Target, plasmid stabilization system protein: MTGYDFHPEARFDLDEIWEFIRADNLDAADRMIAEILSRIRALVPFPGQGHRRPDLTSRPLRFILVREYLIAYAPDEKPLWVVAVMHGRRSPRVMAAILRSREGRA

Starting antibody Fv, with heavy (H:) and light (L:) chains each numbered sequentially: VH: QVQLVQSGAEVKKPGASVKVSCKASGYSNKILGIHWVRQAPGQGLEWMGYIMPVLDDTKYNEKFKGKATMTSDTSASTAYMELSSLRSDDTAVYYCARFVRGGKTFAYWGQGTTVTVSS VL: DIVMTQSPSTLSASVGDRVTITCKASQSIDKKLAWYQQKPGKAPKLLISDATSLQSGVPSRFSGSGSGTEFTLTISSLQPDDFATYFCQQTLDFLLTFGQGTKLEIK

The predicted pose of the binder on its target:
């Protein structure tokens, strides 16, 4: 147990990120996933360190940026619940829609 | 180029177990998500679950909880699925598969492993 | 669970025929649907994603249409290589489900 868990779609976000980067650089793809996971692990003891984004959601989610990827998570859930890992250049409208579609644990 | 190569066919008696392997090649020996899909003779496809070794986690279709156990060896870029307490209705072809970018669709499939359970 | 129902179960056709296979979902899945082709002894092959998007290397005689609960796969002029079993798959829910299959046989 790592103290965090993922929405099912957020697990697939990681696969998508890896496949996108791998097309150009396999080592960079591996490093990016490792960096994202390392950052998520660091949230477990200090879940409040991310920022709120009321422009994206009224849900009690927090956000942290890892390079170009925005991690959306629920800090008050046990285990800590990662809702999405999204490219930060996506429009706020698209990101908000993604987050609405991922309400709940299923 | 991604390739998924599975272990060979198995013939087992009821009550035995079997462990099917799926080796991913053409990657840096890391496996993100490997899905397992079964196909009974003359039947359709059933998603069994997945393992994502980098997350140290698995997700099972409830139908297969207690029957299937998914594990991995990341140093060998290999995923495993073990079937326990085999019965004749476990006879099927078992595929490993991986999503294509941008969806929950399978573009990469192993060749399939036939497991035959007969008394 | 989202139940996917295909029709017909078996379809007999001749080379050159236009064939249509239908897939129905038990609830709206928008355009979150894939089509696969499978030949005996082989793994399934992805043909179409997102209901209409043809995969690279798939002949243009294959097309997909539909949204919501009803979807079709069409082969405009059947070729000998097209005799196979076809499956639809919903891609909306994380509990992935497939249709039961449609076997396309030579007449």

All structures and outcomes below are computational predictions, and real binding may differ.

## Variant 1: H:T105Y

H:T105, in CDR-H3, makes no stable contact with the target. In this binder, H:T105Y is predicted not to alter binding. The tyrosine finds no lasting partner either, which probably explains the result. The starting design remains the reference.

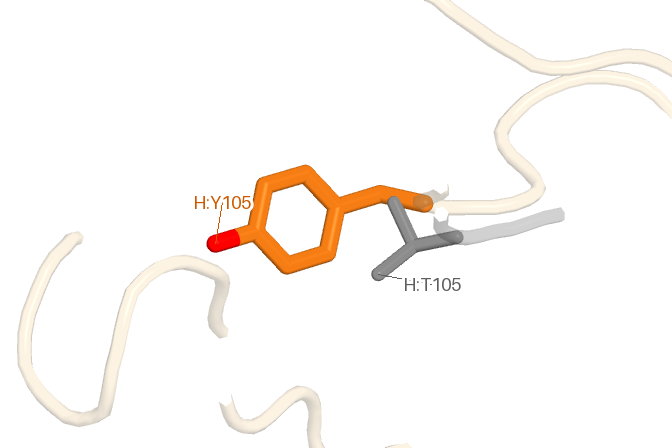
H:T105Y, with the old side chain gray and the new one orange; target residues, blue in close-ups, are too distant to appear. Here and below, any dashes link polar atoms that lie close in one sampled model; the discussion ignores those that don't recur across predictions.

## Variant 2: H:R101N

H:R101, in CDR-H3, rests against target E19 and F20. Note on H:R101N: predicted binding stays put. The asparagine only grazes target E16, and H:L32 loses contact with target I33. The lost contacts appear to contribute little, and the reference is kept.

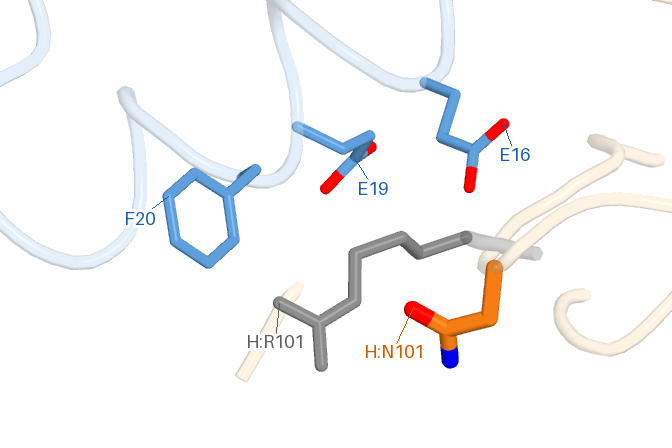
H:R101N with target E16, E19 and F20.

## Variant 3: H:L55W

H:L55, in CDR-H2, sits among target F6, R11, L14 and L37. The binder bearing H:L55W is expected to engage the target less tightly than the reference does. Its pose is uncertain, but tryptophan may be too bulky for this largely hydrophobic site. Leucine stays.

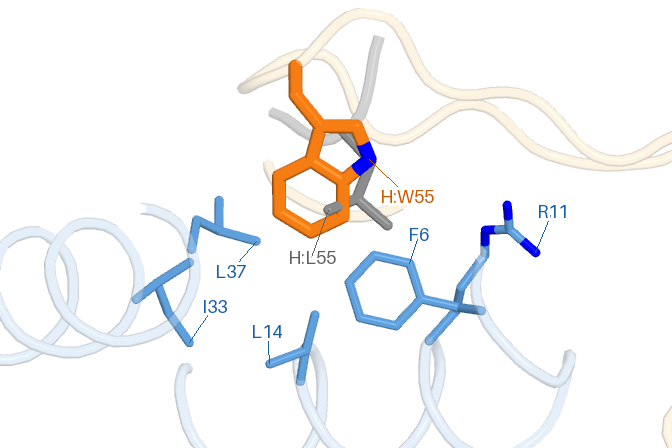
H:L55W with target F6, R11, L14, I33 and L37.

## Variant 4: H:R101G

Glycine removes the H:R101 side chain, which contacts target E19 and F20. In this binder, H:R101G leaves modelled binding about the same. Only a marginal contact with target E16 is seen at this position, again suggesting that the arginine is dispensable. The reference is unchanged.

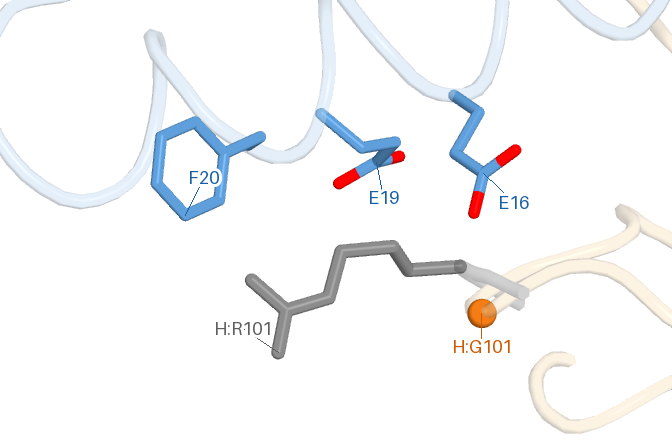
H:R101G with target E16, E19 and F20.

## Variant 5: H:L32K

H:L32, in CDR-H1, lies against target D15, W18 and I33. Note on H:L32K: predicted binding goes down sharply. The variant cannot be placed reliably. Burying a charge beside target W18 and I33 plausibly costs more than nearby D15 could repay. The mutation is dropped.

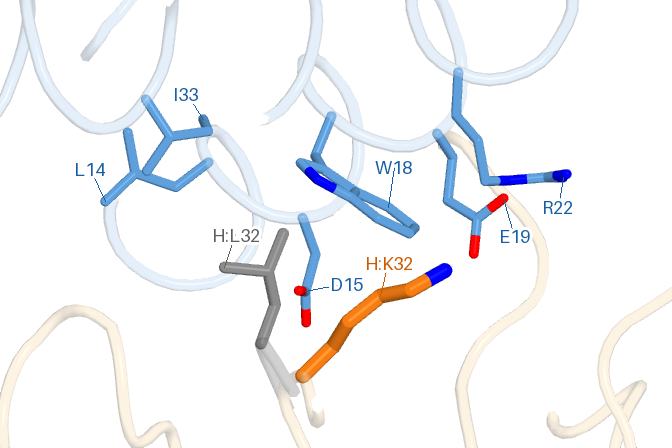
H:L32K, superposed on the reference pose, with target residues including D15, W18 and I33.

## Variant 6: H:H35W

H:H35, in CDR-H1, just reaches target F12. The binder bearing H:H35W is predicted to engage the target about as tightly as the reference does. Tryptophan packs more fully against target F12, so the contacts do not explain the lack of gain. Histidine is retained.

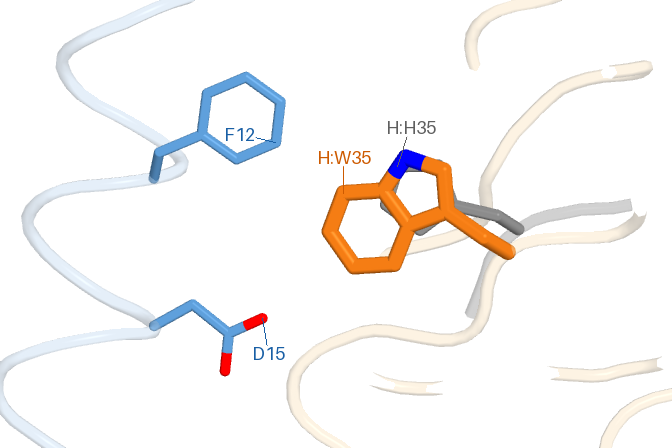
H:H35W with target F12 and D15.

## Variant 7: H:M52H

H:M52, in CDR-H2, leans on target R11. In this binder, H:M52H is predicted to reduce binding greatly. No dependable pose emerges. A rigid, polar ring may be a poor substitute for a flexible, nonpolar chain alongside the arginine. Methionine stays.

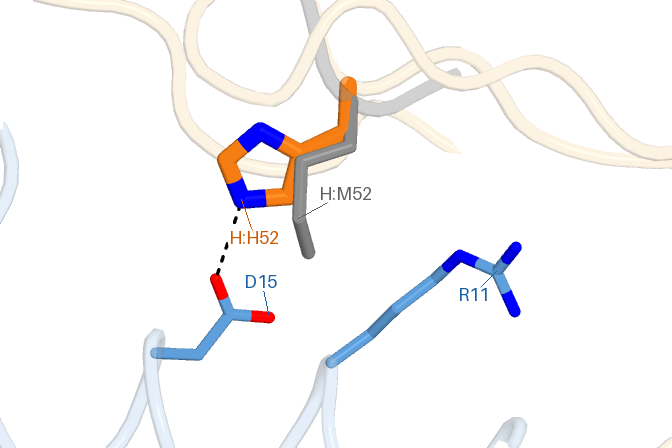
H:M52H with target R11 and D15.

## Variant 8: H:D57Y

H:D57, in CDR-H2, forms a salt bridge with target R11. Note on H:D57Y: computed binding goes up. Tyrosine lies against target R11, and the like-charge approach between H:K59 and that arginine disappears. Aromatic packing and reduced repulsion may together outweigh the lost ion pair. This variant becomes the reference.

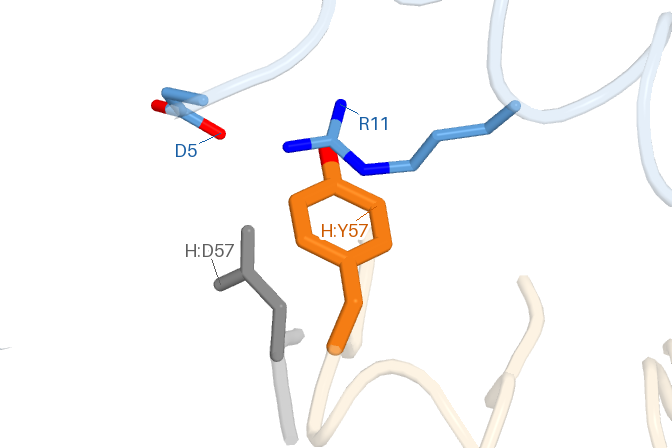
H:D57Y with target D5 and R11.

## Variant 9: H:M52W

Tryptophan replaces H:M52, which still contacts target R11. The binder bearing H:M52W is expected to engage the target far less tightly than the reference does. Its contacts cannot be assigned with confidence. Taken with H:M52H, the result suggests that this space suits a slender, flexible side chain better than a ring. The mutation is discarded.

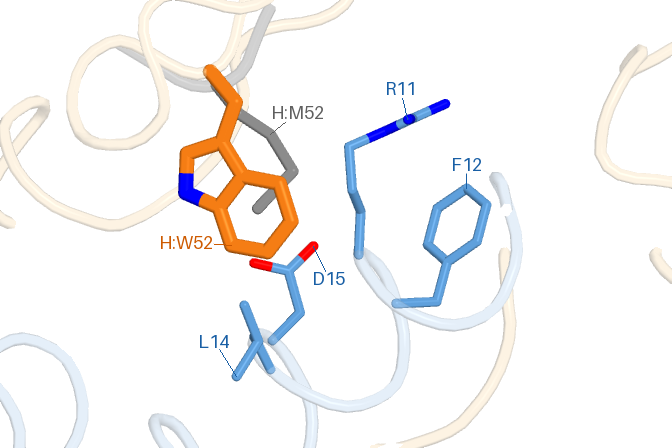
H:M52W with target R11, F12, L14 and D15.

## Variant 10: L:D30E

L:D30, in CDR-L1, has no persistent partner on the target. In this binder, L:D30E does not appreciably alter predicted binding. Glutamate keeps the charge and likewise forms no stable contact, so its extra length probably goes unused. The reference stands.

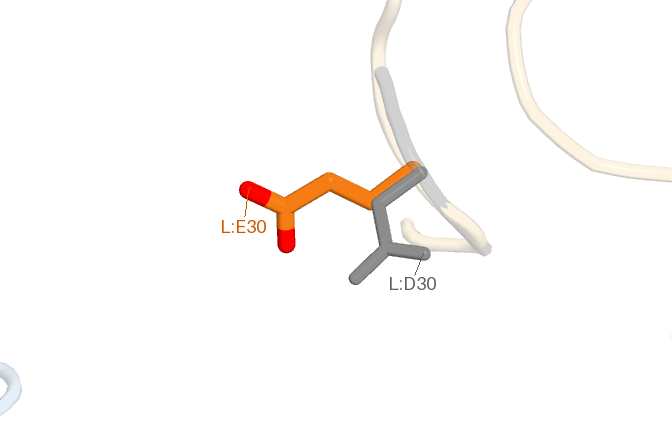
L:D30E, with the reference binder superposed on the variant's pose and no target residue near enough to draw.

## Variant 11: H:R101N with H:Y57 present

In the current reference, H:R101 contacts target F20. Note on H:R101N in this background: modelled binding stays put. Asparagine brushes target E16, and the H:G102 backbone loses its hydrogen bond to that glutamate. This part of CDR-H3 seems tolerant of lost contacts. The mutation is not carried forward.

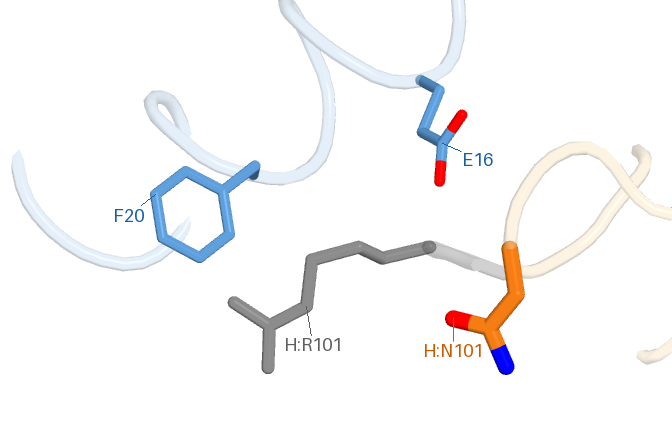
H:R101N with target E16 and F20.

## Variant 12: H:G33L

H:G33, in CDR-H1, makes only glancing contact with target D15 in the reference. The binder bearing H:G33L is predicted to engage the target more tightly than the reference does. Leucine settles against target F12 and D15, probably filling space that glycine leaves empty.

Neighboring contacts also shift. H:Y57 gains a hydrogen bond to target R11, H:M52 takes over the contact with target L14 from H:L55, and H:R98 loses its packing against target E19. This variant, carrying H:D57Y and H:G33L, becomes the reference.

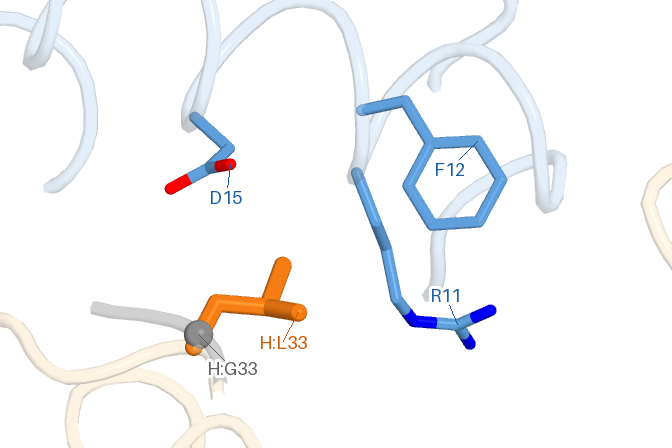
H:G33L with target R11, F12 and D15.

## Variant 13: H:S28M

H:S28, in CDR-H1, hydrogen-bonds to target D30. In this binder, H:S28M is expected to leave binding essentially unchanged. Methionine gives up that bond and only skims target W18, suggesting that the bond adds little. Serine is kept.

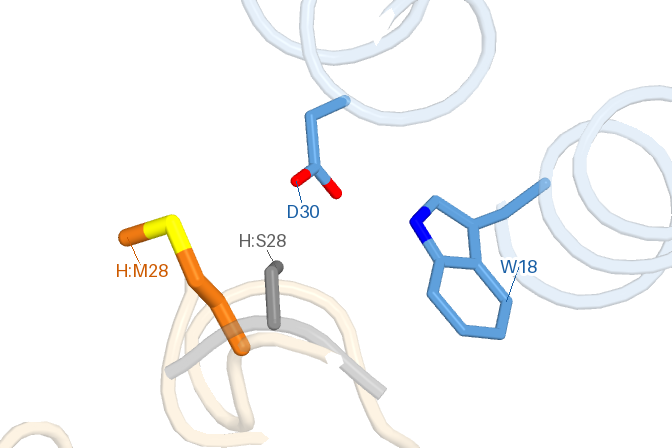
H:S28M with target W18 and D30.

## Variant 14: H:Y57E

H:Y57 both packs against and hydrogen-bonds to target R11. Note on H:Y57E: predicted binding falls steeply. Glutamate still touches target R11 and forms a salt bridge with it, but comes close to the like-charged target D5. L:F94 also loses contact with target F12. Repulsion and loss of the ring are likely contributors, and both acidic residues tried here fare worse than tyrosine despite their salt bridges. Tyrosine stays.

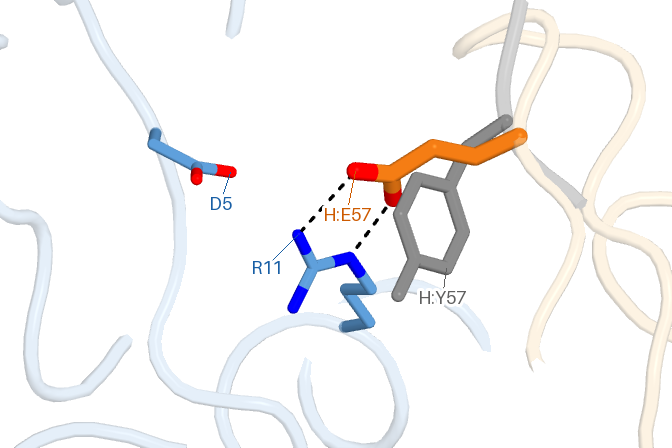
H:Y57E with target D5 and R11.

## Variant 15: H:L55F

H:L55 now contacts target F6, R11 and L37. The binder bearing H:L55F is modelled as engaging the target far less tightly than the reference does. Of those partners, phenylalanine keeps only L37. H:M52 also loses target L14, and H:Y57 its hydrogen bond to target R11. The ring probably fits poorly and disturbs its neighbors, so hydrophobicity alone seems insufficient. The reference is kept.

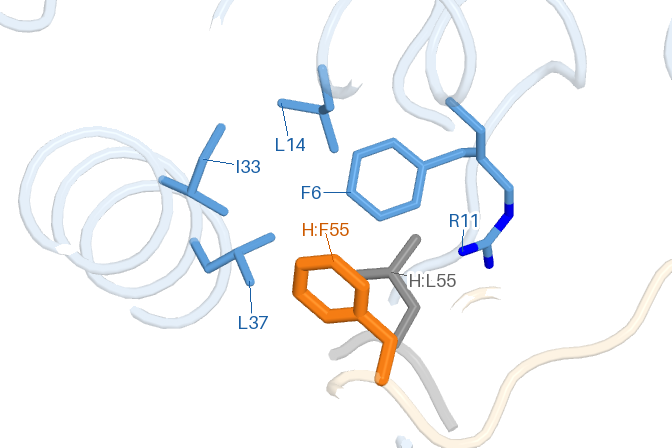
H:L55F with target F6, R11, L14, I33 and L37.

## Variant 16: H:L55Y

Tyrosine replaces the same leucine beside target F6, R11 and L37. In this binder, H:L55Y greatly reduces predicted binding. The ring meets target I33 and L37 but misses F6 and R11. H:K30 gains a salt bridge to target D30 and H:L33 reaches target R11, while H:Y27 loses target W18 and R22 and H:M52 loses target L14. With tryptophan and phenylalanine also disfavored, a shape mismatch is the likeliest shared cause. Leucine is retained.

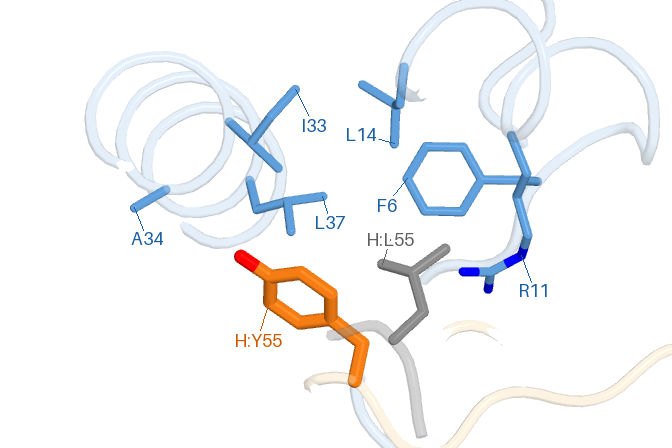
H:L55Y with target residues including F6, R11, I33 and L37.

## Variant 17: H:Y50W

H:Y50, in CDR-H2, rests on target F12. Note on H:Y50W: computed binding goes down by a wide margin. Tryptophan contacts both target R11 and F12, and H:V54 reaches target L37, but the hydrogen bond from H:Y57 to target R11 is lost. The larger ring may crowd the arrangement around that arginine. The mutation is not adopted.

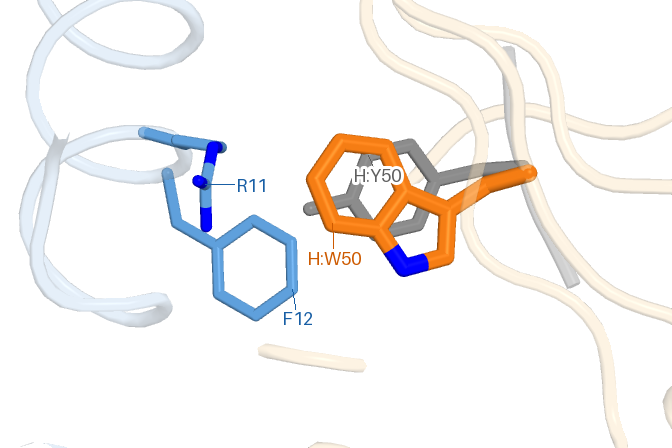
H:Y50W with target R11 and F12.

## Final design

The best design overall is variant 12, which combines H:D57Y and H:G33L. It is predicted to bind far better than the starting design, and its interface is modelled with confidence.

Final sequence: VH: QVQLVQSGAEVKKPGASVKVSCKASGYSNKILLIHWVRQAPGQGLEWMGYIMPVLDYTKYNEKFKGKATMTSDTSASTAYMELSSLRSDDTAVYYCARFVRGGKTFAYWGQGTTVTVSS VL: DIVMTQSPSTLSASVGDRVTITCKASQSIDKKLAWYQQKPGKAPKLLISDATSLQSGVPSRFSGSGSGTEFTLTISSLQPDDFATYFCQQTLDFLLTFGQGTKLEIK

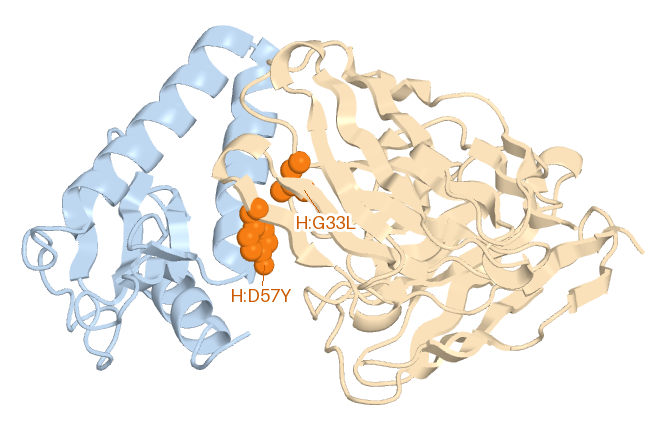
The final complex, with the target pale blue, the binder pale orange, and the side chains of H:L33 and H:Y57 as orange spheres.

## What the predictions favor

The predictions favor close, well-shaped packing around target R11, F12 and D15, which share one face of a helix. Target R11 is best served by tyrosine at H:57, offering a ring and a hydrogen bond, and by flexible methionine at H:52. Leucine suits H:55, against target F6, R11 and L37, and H:33, against target F12 and D15. Tyrosine is preferred to tryptophan at H:50, where it joins H:H35, H:F99 and L:F94 around target F12. Salt bridges link H:R98 to target D15 and E19 and H:K104 to target E9, although no variant tests them.

The predictions argue against aromatic rings at H:52 and H:55, acidic residues at H:57, and lysine at H:32. The substitutions tried at H:28, H:35, H:101, H:105 and L:30 make little difference. Around target R11, predicted binding appears to depend more on a side chain that fits than on an opposite charge or added bulk.